# Reading a Nanobody Interface: Eighteen Side Chains' Worth of Chemistry on a CHRD DomainThe target is a CHRD domain-containing protein from Streptomyces, and the chain shown may be one domain of it. CHRD domains take their name from chordin, the animal protein in which they were first recognised. The binder is a nanobody, a single antibody domain that reaches its target mainly through three loops, CDR1, CDR2 and CDR3.

Target sequence: MRVSTAAATAALGAAALLASTAGTATAAPAAPADPVGGHGTHLVLLDGAQEVPGPGDPDGTGRFLYRISHGKLCYKLSVENVAPPTAAHIHIGQSGEAGPVIVTLNTPPENGSSSGCIRAQRTQTEANASTVLTYWELQGIKQNPFFFYTNVHNAQFPAGAVRGQL

Starting binder sequence: QVKLEESGGGLVQAGGSLRLSCAASGRTFSIYIMGWFRQTPGKERELVAAIFWRSGNTHYADSVKGRFTISRDNAKSTVYLQMNSLKPEDTAVYYCAAFVSDSSPWYWGPGTQVTVSS

Folding the sequences together gives this model.
């Protein structure tokens, strides 16, 4: 189960993280800035100019930090200067192209951040293809990140407000 | 839906070349990406090369850049992998793969063995 944090930022092992554990994790000094030297953690900068079809939000920005280890992708996604987000995704697609969703991310709040971990599965079903990451997709992101992008949608920009190539 | 079938694998000496082919049939108009993955026993499949079907843009794993070339023939719904300067490390089962619409996972061929002897 991917961590969903409408009430709290979900983290690895969310159930074990109750309020105290989650609070402790979020109390760590600036978790996204916590990438000690950036080893194993990747930063993606999002803006509206990257969206296709576009343009997206001319003033909006975002940051997507992610790390892949042991069959799992963990991330923090934040946005600024966008109308309230309604969805966030990773898509497959090169820069300048729009492509299909491969996984849904926890939607960040307006001017805020969301986090979570997505465990890869051996197979997908038609029912969960857009919400589950396969081992092959995870391997693709790890080895060939620029095939993929993340974006954030809202009512003002239903095709995407901000986008960043992985 | 989409059916993929590879050919062209085999045994080759180091430094040699092979050309793999993958024919797609069925609802090929829904293909977004085609590519080649490879797998050695006990390891996960890794992407080797891919081509975006509409744009023709290509991508290669770092380990094969400059040695392998992916190409396509739109009329035959076929992709090719030209493998030059083969190394023993390239020994693997090579799988053709296609990524189709949002609601579909990757489709895979049955795989073809490539063995590079030293």
């Amino acid at each position: 189960m991917r961590v969903s944090t409408a009430a709290a930022t979900a983290a690895l092992g969310a159930a074990a993280l109750l309020a105290s554990t989650a609070g402790t994790a979020t109390a760590a000094p600036a978790a996204p800035a916590d990438p000690v030297g950036g080893h194993g953690t990747h930063l993606v900068l999002l803006d509206g100019a990257q969206e296709v079809p576009g343009p997206g939000d001319p003033d909006g920005t975002g940051r997507f930090l992610y790390r892949i280890s042991h069959g799992k992708l963990c991330y923090k996604l934040s946005v600024e200067n966008v109308a309230p987000p309604t969805a966030a995704h990773i898509h497959i697609g090169q820069s300048g192209e729009a492509g299909p969703v491969i996984v849904t991310l926890n939607t960040p709040p307006e001017n805020g951040s969301s986090s979570g971990c997505i465990r890869a599965q051996r197979t997908q079903t038609e029912a969960n293809a857009s919400t589950v990451l396969t081992y092959w997709e995870l391997q693709g992101i790890k080895q060939n990140p620029f095939f993929f992008y993340t974006n954030v949608h809202n009512a003002q920009f239903p095709a995407g407000a901000v986008r960043g190539q992985l | 839906q989409v059916k993929l079938e590879e050919s062209g694998g085999g045994l080759v000496q180091a430094g040699g070349s092979l050309r793999l082919s993958c024919a797609a049939s069925g609802r090929t108009f829904s293909i977004y990406i085609m590519g080649w993955f490879r797998q050695t026993p006990g390891k996960e499949r890794e992407l080797v090369a891919a081509i975006f079907w509409r744009s023709g843009n290509t991508h290669y794993a770092d380990s094969v850049k400059g040695r392998f070339t992916i190409s396509r023939d739109n009329a035959k719904s076929t992709v090719y992998l030209q493998m030059n300067s083969l190394k023993p490390e390239d020994t693997a089962v090579y799988y053709c793969a296609a990524f189709v619409s949002d609601s579909s996972p990757w489709y895979w061929g049955p795989g073809t063995q490539v063995t590079v002897s030293s």

Residues are numbered sequentially along each chain, not by an antibody scheme. The structures and the binding outcomes here are all calculated; none has been measured.

The target site considered here mixes two characters. I92, P100, W136 and F147 offer nonpolar surface, while E97, E126 and E137 bring negative charge. Q94, Q124 and N144 add polar groups that can hydrogen-bond. For the starting binder, the model gives no dependable placement on this site, so its contacts cannot be read at first. Each trial changes the best design so far, called the parent sequence.

## The CDR2 loop

Trial 1 is N57S in the binder: likely on par with the parent sequence. N57 sits in CDR2, and neither the asparagine nor the serine has a reliable modelled position against the target. Both side chains are small, polar and uncharged, which may be why the prediction hardly moves. The parent keeps N57.

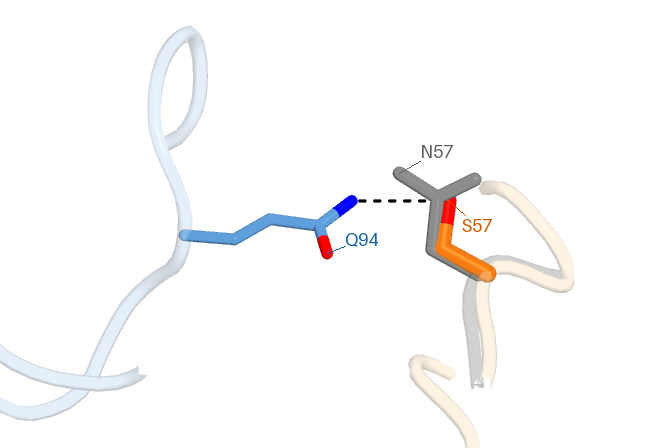
Close-up of N57S, with the old side chain in gray, the new one in orange and the target's Q94 in blue, the old binder laid onto the new pose. Dashes in these pictures mark polar contacts in a single prediction; the discussion ignores those that don't recur across predictions.

Trial 2 turns to another CDR2 position. F52Q binding outlook: likely negative. Phenylalanine is a nonpolar aromatic residue, and glutamine is polar with no ring. The placement is uncertain before and after, so no contact explains the result; the loss of nonpolar surface is a plausible reason. F52 stays in the parent.

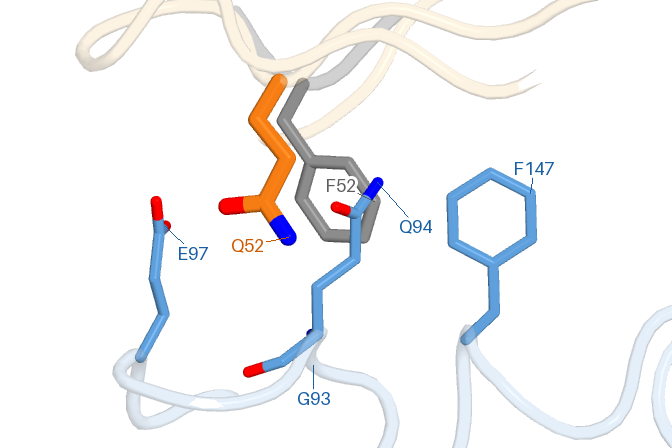
Close-up of F52Q, with the target's G93, Q94, E97 and F147 drawn.

Let's talk about F52R, trial 3. It is predicted to hurt binding to the target. Arginine is long and positively charged, and one might hope for attraction to the target's acidic residues. The model shows no dependable contact for either side chain, so that hope has no visible support. As with glutamine, the replacement gives up a nonpolar ring. The parent again keeps F52.

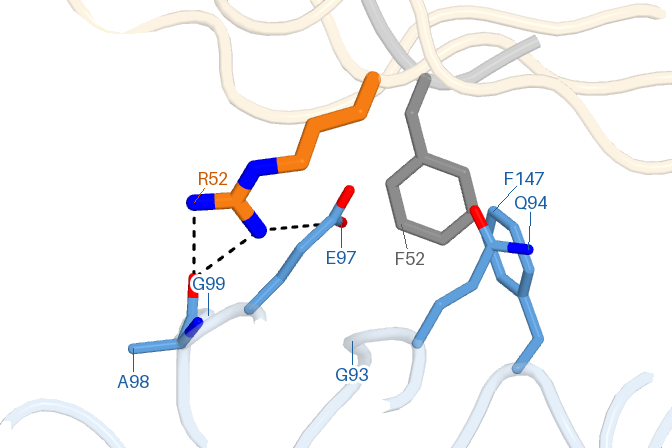
Close-up of F52R, with the target's G93, Q94, E97, A98, G99 and F147 drawn.

Trial 4 is S55Y in the binder: likely a poorer binder than the parent sequence. S55 is a small polar residue of CDR2, and tyrosine puts a large aromatic side chain in its place. Neither version has a trustworthy position on the target. The added bulk may be hard to accommodate, but the contacts cannot confirm it. S55 remains.

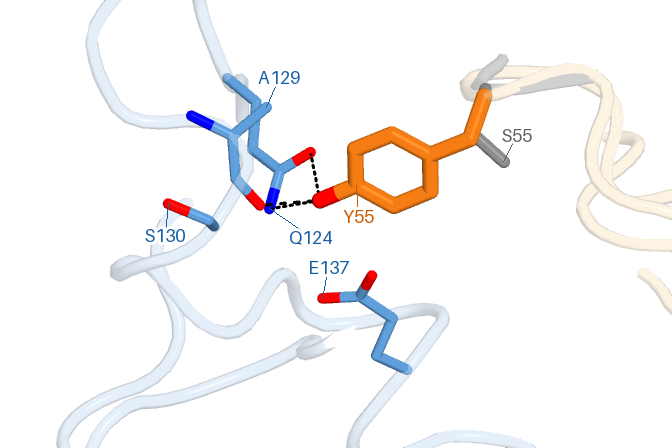
Close-up of S55Y, with the target's Q124, A129, S130 and E137 drawn, the old binder laid onto the new pose.

## The CDR3 loop

Trial 5 moves to CDR3. F99I binding outlook: likely positive, and by a large margin. F99 has no reliable modelled contact, whereas I99 rests against the target's P100. Isoleucine is still nonpolar but smaller than phenylalanine and has no ring, so it may fit better beside the proline. With no readable contacts beforehand, that remains a tentative explanation. F99I is carried forward, and the parent now has I99.

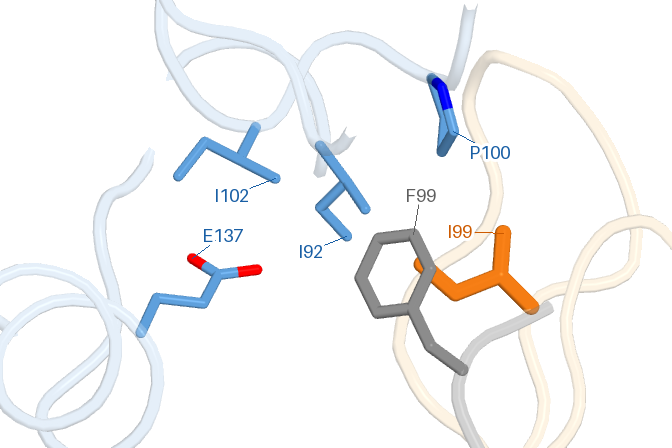
Close-up of F99I, with the target's I92, P100, I102 and E137 drawn.

Let's talk about Y107T, trial 6. It is predicted to hurt binding to the target, and severely. In the parent, Y107 near the end of CDR3 hydrogen-bonds to the target's E126. T107 has no dependable placement. Threonine also carries a hydroxyl group, but it is much smaller and lacks the aromatic ring, so it probably cannot replace the tyrosine's reach. The parent keeps Y107.

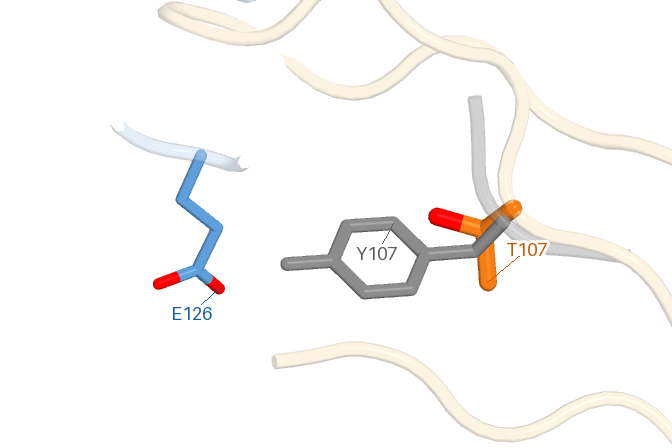
Close-up of Y107T, with the target's E126 drawn.

## CDR1 and CDR2 on the nonpolar surface

Trial 7 is I33F in the binder: likely a better binder than the parent sequence. I33, in CDR1, lies against the target's I92 and P100. F33 keeps both contacts and adds F147, as a larger nonpolar aromatic side chain plausibly could. Elsewhere, the binder's F52 now meets G99, and its D102 touches V101 and hydrogen-bonds to that residue's backbone. I33F is carried forward, so the parent now has F33 and I99.

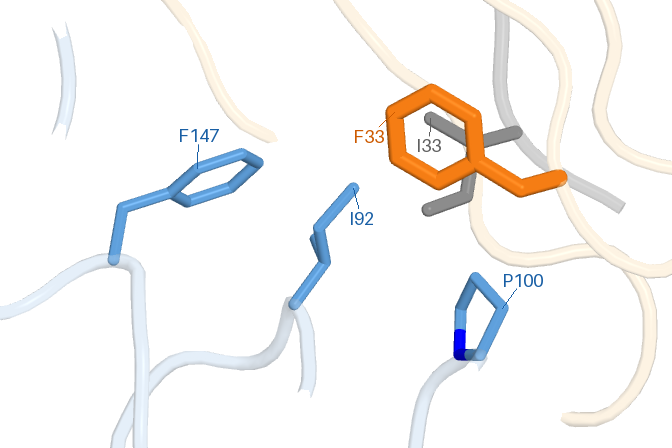
Close-up of I33F, with the target's I92, P100 and F147 drawn.

Trial 8 tries arginine at position 52 again, this time in the improved parent. F52R binding outlook: likely negative, and strongly so. F52 now has a readable role, touching I92, G93, E97, G99 and F147 on the target. R52 has no dependable placement. Even with acidic E97 close by, a charged side chain seems a poor substitute for a nonpolar ring beside I92 and F147. The parent retains F52.

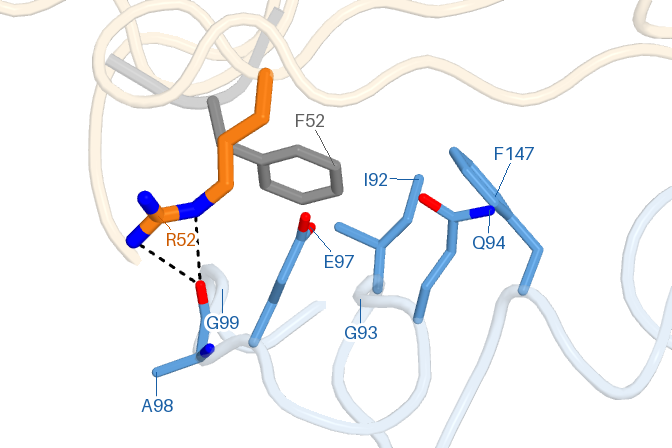
Close-up of F52R, with the target's I92, G93, Q94, E97, A98, G99 and F147 drawn.

## Small residues in CDR3 and CDR2

Let's talk about S103G, trial 9. It is predicted to hurt binding to the target. S103 in CDR3 makes only slight contact with the target's A129, and G103 grazes both A129 and P100. Other binder residues change more. F33 loses P100, and F52 leaves G93 and E97 but gains Q94. Y32 gains I92 and a hydrogen bond to E97. These gains and losses do not clearly explain the result, though glycine's extra flexibility could contribute. S103 stays.

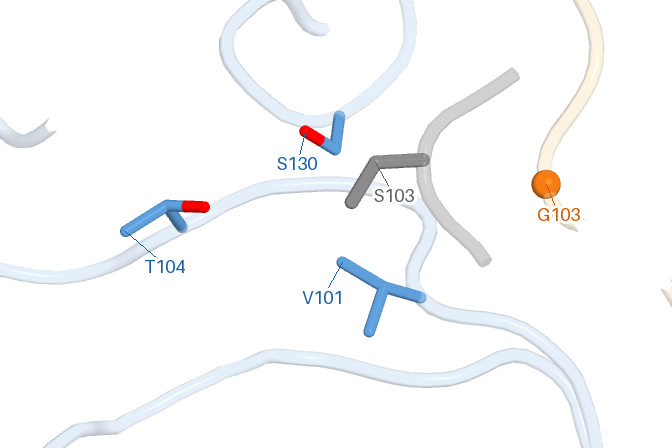
Close-up of S103G, with the target's V101, T104 and S130 drawn.

Trial 10 is S55D in the binder: likely a far poorer binder than the parent sequence. S55 hydrogen-bonds to the target's E97. Aspartate brings a negative charge near that negative glutamate, and repulsion is the likely reason for the decline. Nearby, N57 gains contact with E97, while H59 exchanges a hydrogen bond to N144 for one to Q94, which it also touches. These gains do not rescue the prediction, and the parent keeps S55.

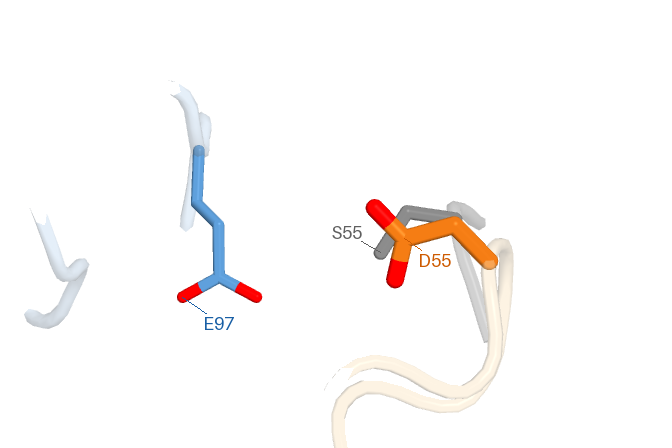
Close-up of S55D, with the target's E97 drawn.

## CDR3 and CDR1 around P100

Trial 11 concerns the neighbour of I99. V100L binding outlook: likely positive, by a large margin. V100 has no lasting contact with the target, and L100 gains only a slight one with P100. The larger change is a shift of the whole binder. Y32 now lies against I92 and G93 and hydrogen-bonds to the backbone of Q94, while F33 loses P100, F37 loses W136 and F52 loses G93. Leucine's slightly larger nonpolar side chain may favour this arrangement, but its own contact is too small to prove it. V100L is carried forward, and the parent now has F33, I99 and L100.

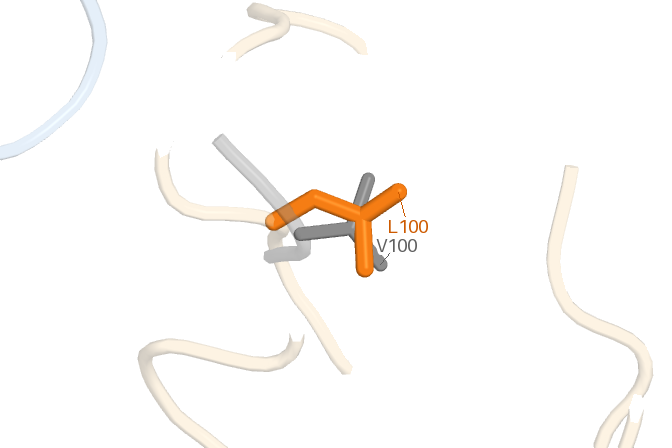
Close-up of V100L, the old binder laid onto the new pose, with no target residue close enough to be drawn.

Let's talk about F33Y, trial 12. It is predicted to hurt binding to the target, and by a wide margin. F33 touches I92 and F147; Y33 keeps I92, loses F147 and gains P100. Tyrosine resembles phenylalanine but adds a polar hydroxyl, which may suit this nonpolar spot less well. The binder also shifts, and neighbouring Y32 trades its contacts with I92, G93 and the backbone of Q94 for ones with G99 and P100. F33 remains in the parent.

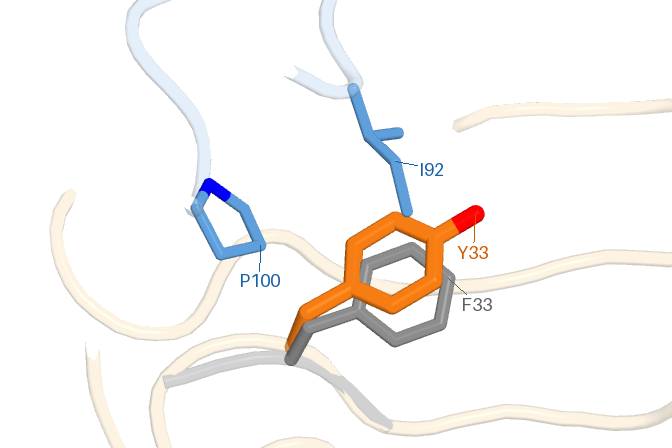
Close-up of F33Y, with the target's I92 and P100 drawn, the old binder laid onto the new pose.

Trial 13 is Y32K in the binder: likely a poorer binder than the parent sequence. Y32 touches I92, G93 and E97, and hydrogen-bonds to both E97 and the backbone of Q94. Lysine's positive charge might seem well matched to E97, yet K32 rests on P100 instead. The binder shifts, and F52, S55 and N57 all lose contacts with Q94. New contacts from F33 to P100, F37 to W136 and E44 to Q139 do not make up the difference. Losing the aromatic ring is a likely factor. Y32 stays.

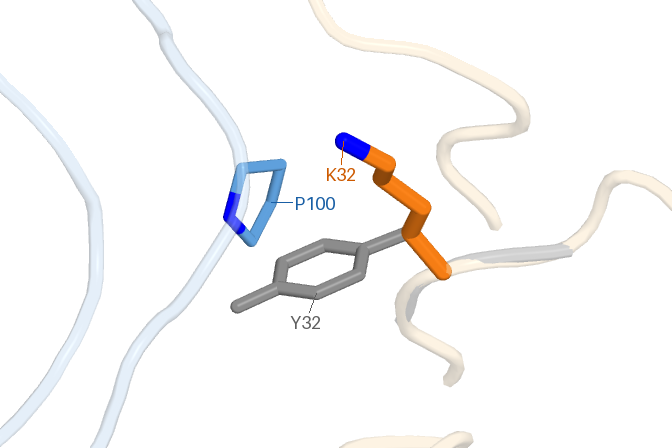
Close-up of Y32K, with the target's P100 drawn, the old binder laid onto the new pose.

## The three loops together

Trial 14 returns to CDR2. F52M binding outlook: likely negative, and strongly so. F52 lies on I92, Q94 and F147. M52 touches I92, E97, G99, P100 and F147, so it meets more target residues and still fares worse. Methionine is nonpolar but not aromatic, which suggests that the ring itself matters here. The loss of Y32's contact with E97 and N57's hydrogen bond to Q94 may also weigh in. The parent keeps F52.

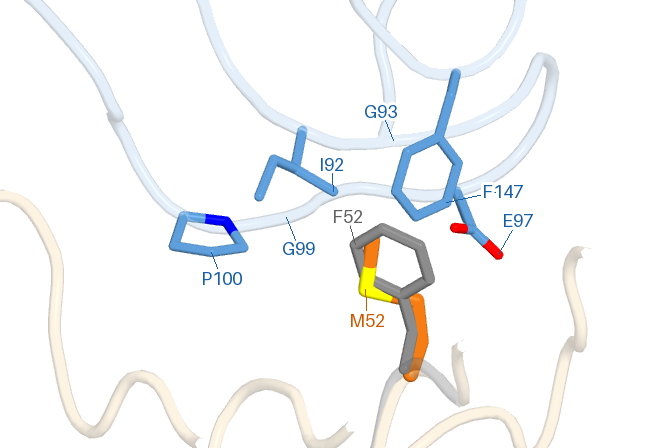
Close-up of F52M, with the target's I92, G93, E97, G99, P100 and F147 drawn, the old binder laid onto the new pose.

Let's talk about S104D, trial 15. It is predicted to hurt binding to the target, and badly. S104 in CDR3 hydrogen-bonds to the backbone of V101 and touches A129 and S130. D104 loses these contacts and places a negative charge near the target's E126, so repulsion is a likely cause. The salt bridge between the binder's E44 and the target's R122 also disappears. S104 is kept.

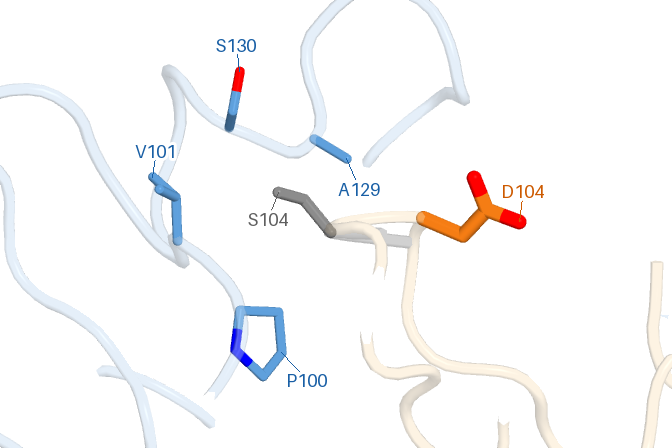
Close-up of S104D, with the target's P100, V101, A129 and S130 drawn.

Trial 16 is Y32E in the binder: likely a poorer binder than the parent sequence. The tyrosine's contacts with I92, G93, E97 and the backbone of Q94 give way to contact with P100 alone. As with lysine, the binder shifts, and F52, S55 and N57 lose their hold on Q94. Since opposite charges at this position both look unfavourable, the shared loss of the aromatic ring is a better explanation than charge alone. Y32 remains.

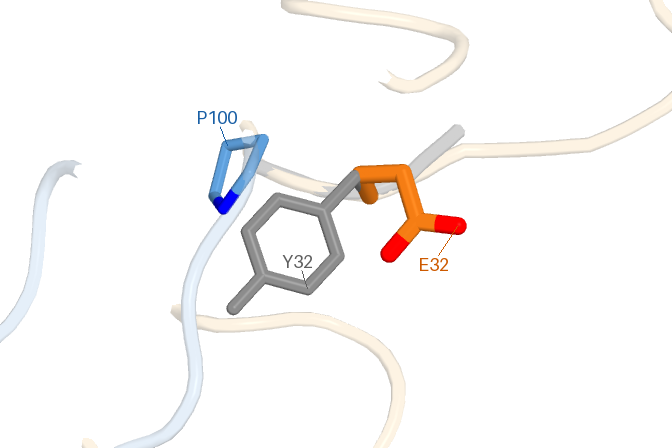
Close-up of Y32E, with the target's P100 drawn, the old binder laid onto the new pose.

Trial 17 makes a subtler change in CDR2. F52Y binding outlook: likely negative, by a large margin. Y52 keeps the aromatic ring and still touches Q94 and F147, but it loses I92. The added hydroxyl is polar, and a polar group is probably unwelcome in this nonpolar setting. F52 stays in the parent.

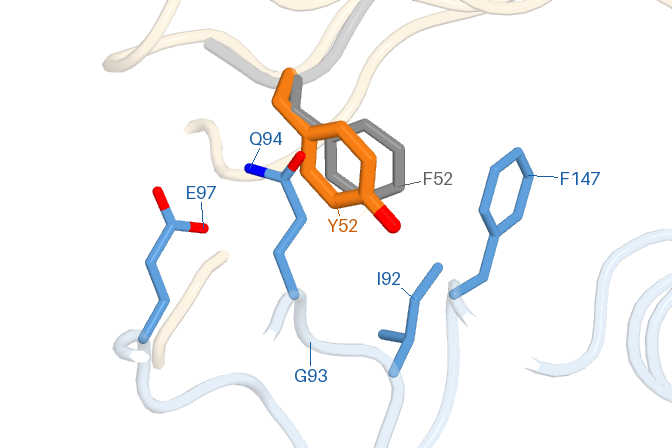
Close-up of F52Y, with the target's I92, G93, Q94, E97 and F147 drawn.

Let's talk about I99L, trial 18. It is predicted to hurt binding to the target. I99 touches I92 and P100, whereas L99 keeps only P100. The two residues are equally nonpolar and alike in size, so the difference probably lies in their shape. Y32 also moves, losing G93, E97 and the backbone of Q94 for G99 and P100, while P105 gains Q124. The parent keeps I99.

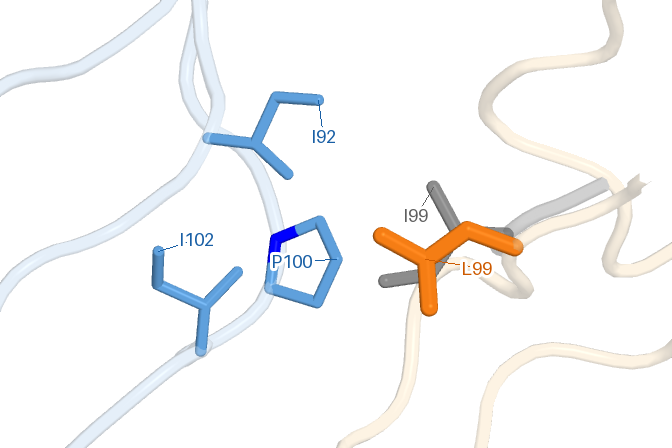
Close-up of I99L, with the target's I92, P100 and I102 drawn.

## The complete interface

The best design overall is the parent that emerged from trial 11. It differs from the starting binder by I33F, F99I and V100L, and is predicted to bind far better.

Best binder sequence: QVKLEESGGGLVQAGGSLRLSCAASGRTFSIYFMGWFRQTPGKERELVAAIFWRSGNTHYADSVKGRFTISRDNAKSTVYLQMNSLKPEDTAVYYCAAILSDSSPWYWGPGTQVTVSS

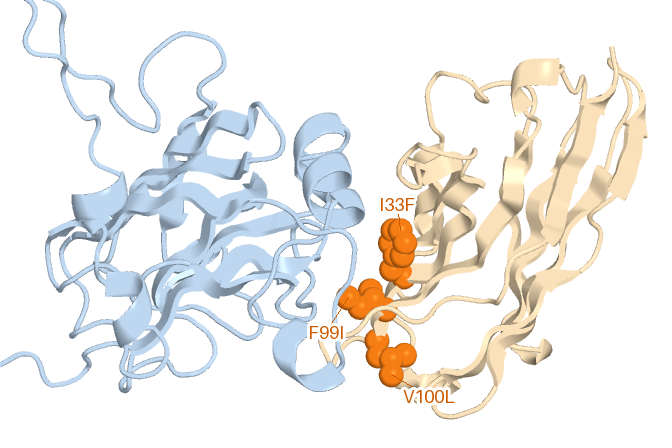
The whole final complex, with the target in pale blue, the binder in pale orange and the side chains that differ from the start as orange spheres.

## What this target wants from a binder

The predictions favor a nonpolar centre facing I92, P100 and F147. At position 52 they favor phenylalanine: glutamine, arginine, methionine and tyrosine all look worse, which points to a side chain that is both aromatic and free of polar groups. Position 33 also favors phenylalanine, over isoleucine and tyrosine, and only phenylalanine is modelled touching F147 there. Position 99 favors isoleucine, with leucine worse and the original phenylalanine far worse. Leucine looks better than valine at position 100, though its direct contact is slight and the reason is uncertain.

Around this centre, the predictions favor polar residues without added negative charge. Y32 combines an aromatic surface with hydrogen bonds, and neither lysine nor glutamate replaces it. S55 hydrogen-bonds to Q94 in the best design, and both a bulky tyrosine and a charged aspartate look worse. S104 is best left small and neutral, since aspartate comes close to E126. Y107 looked important when threonine was tried, but that test predates two of the three carried changes. N57 also bonds to Q94, although serine seemed equivalent when the placement was still unclear.

Several modelled contacts were never tested by replacement. W106 touches I92, W136 and E137, and hydrogen-bonds to E137 and, through its own backbone, to Q124. E44 forms a salt bridge with R122, and H59 hydrogen-bonds to N144. They are reasonable residues to preserve, but their importance is inferred from the model alone.

The main things to avoid, on these predictions, are negative charge near E97 or E126, and polar or charged replacements where the binder meets I92 and F147. The methionine at position 52 adds a broader lesson: touching more residues does not guarantee a better predicted binder. The kind of surface matters too.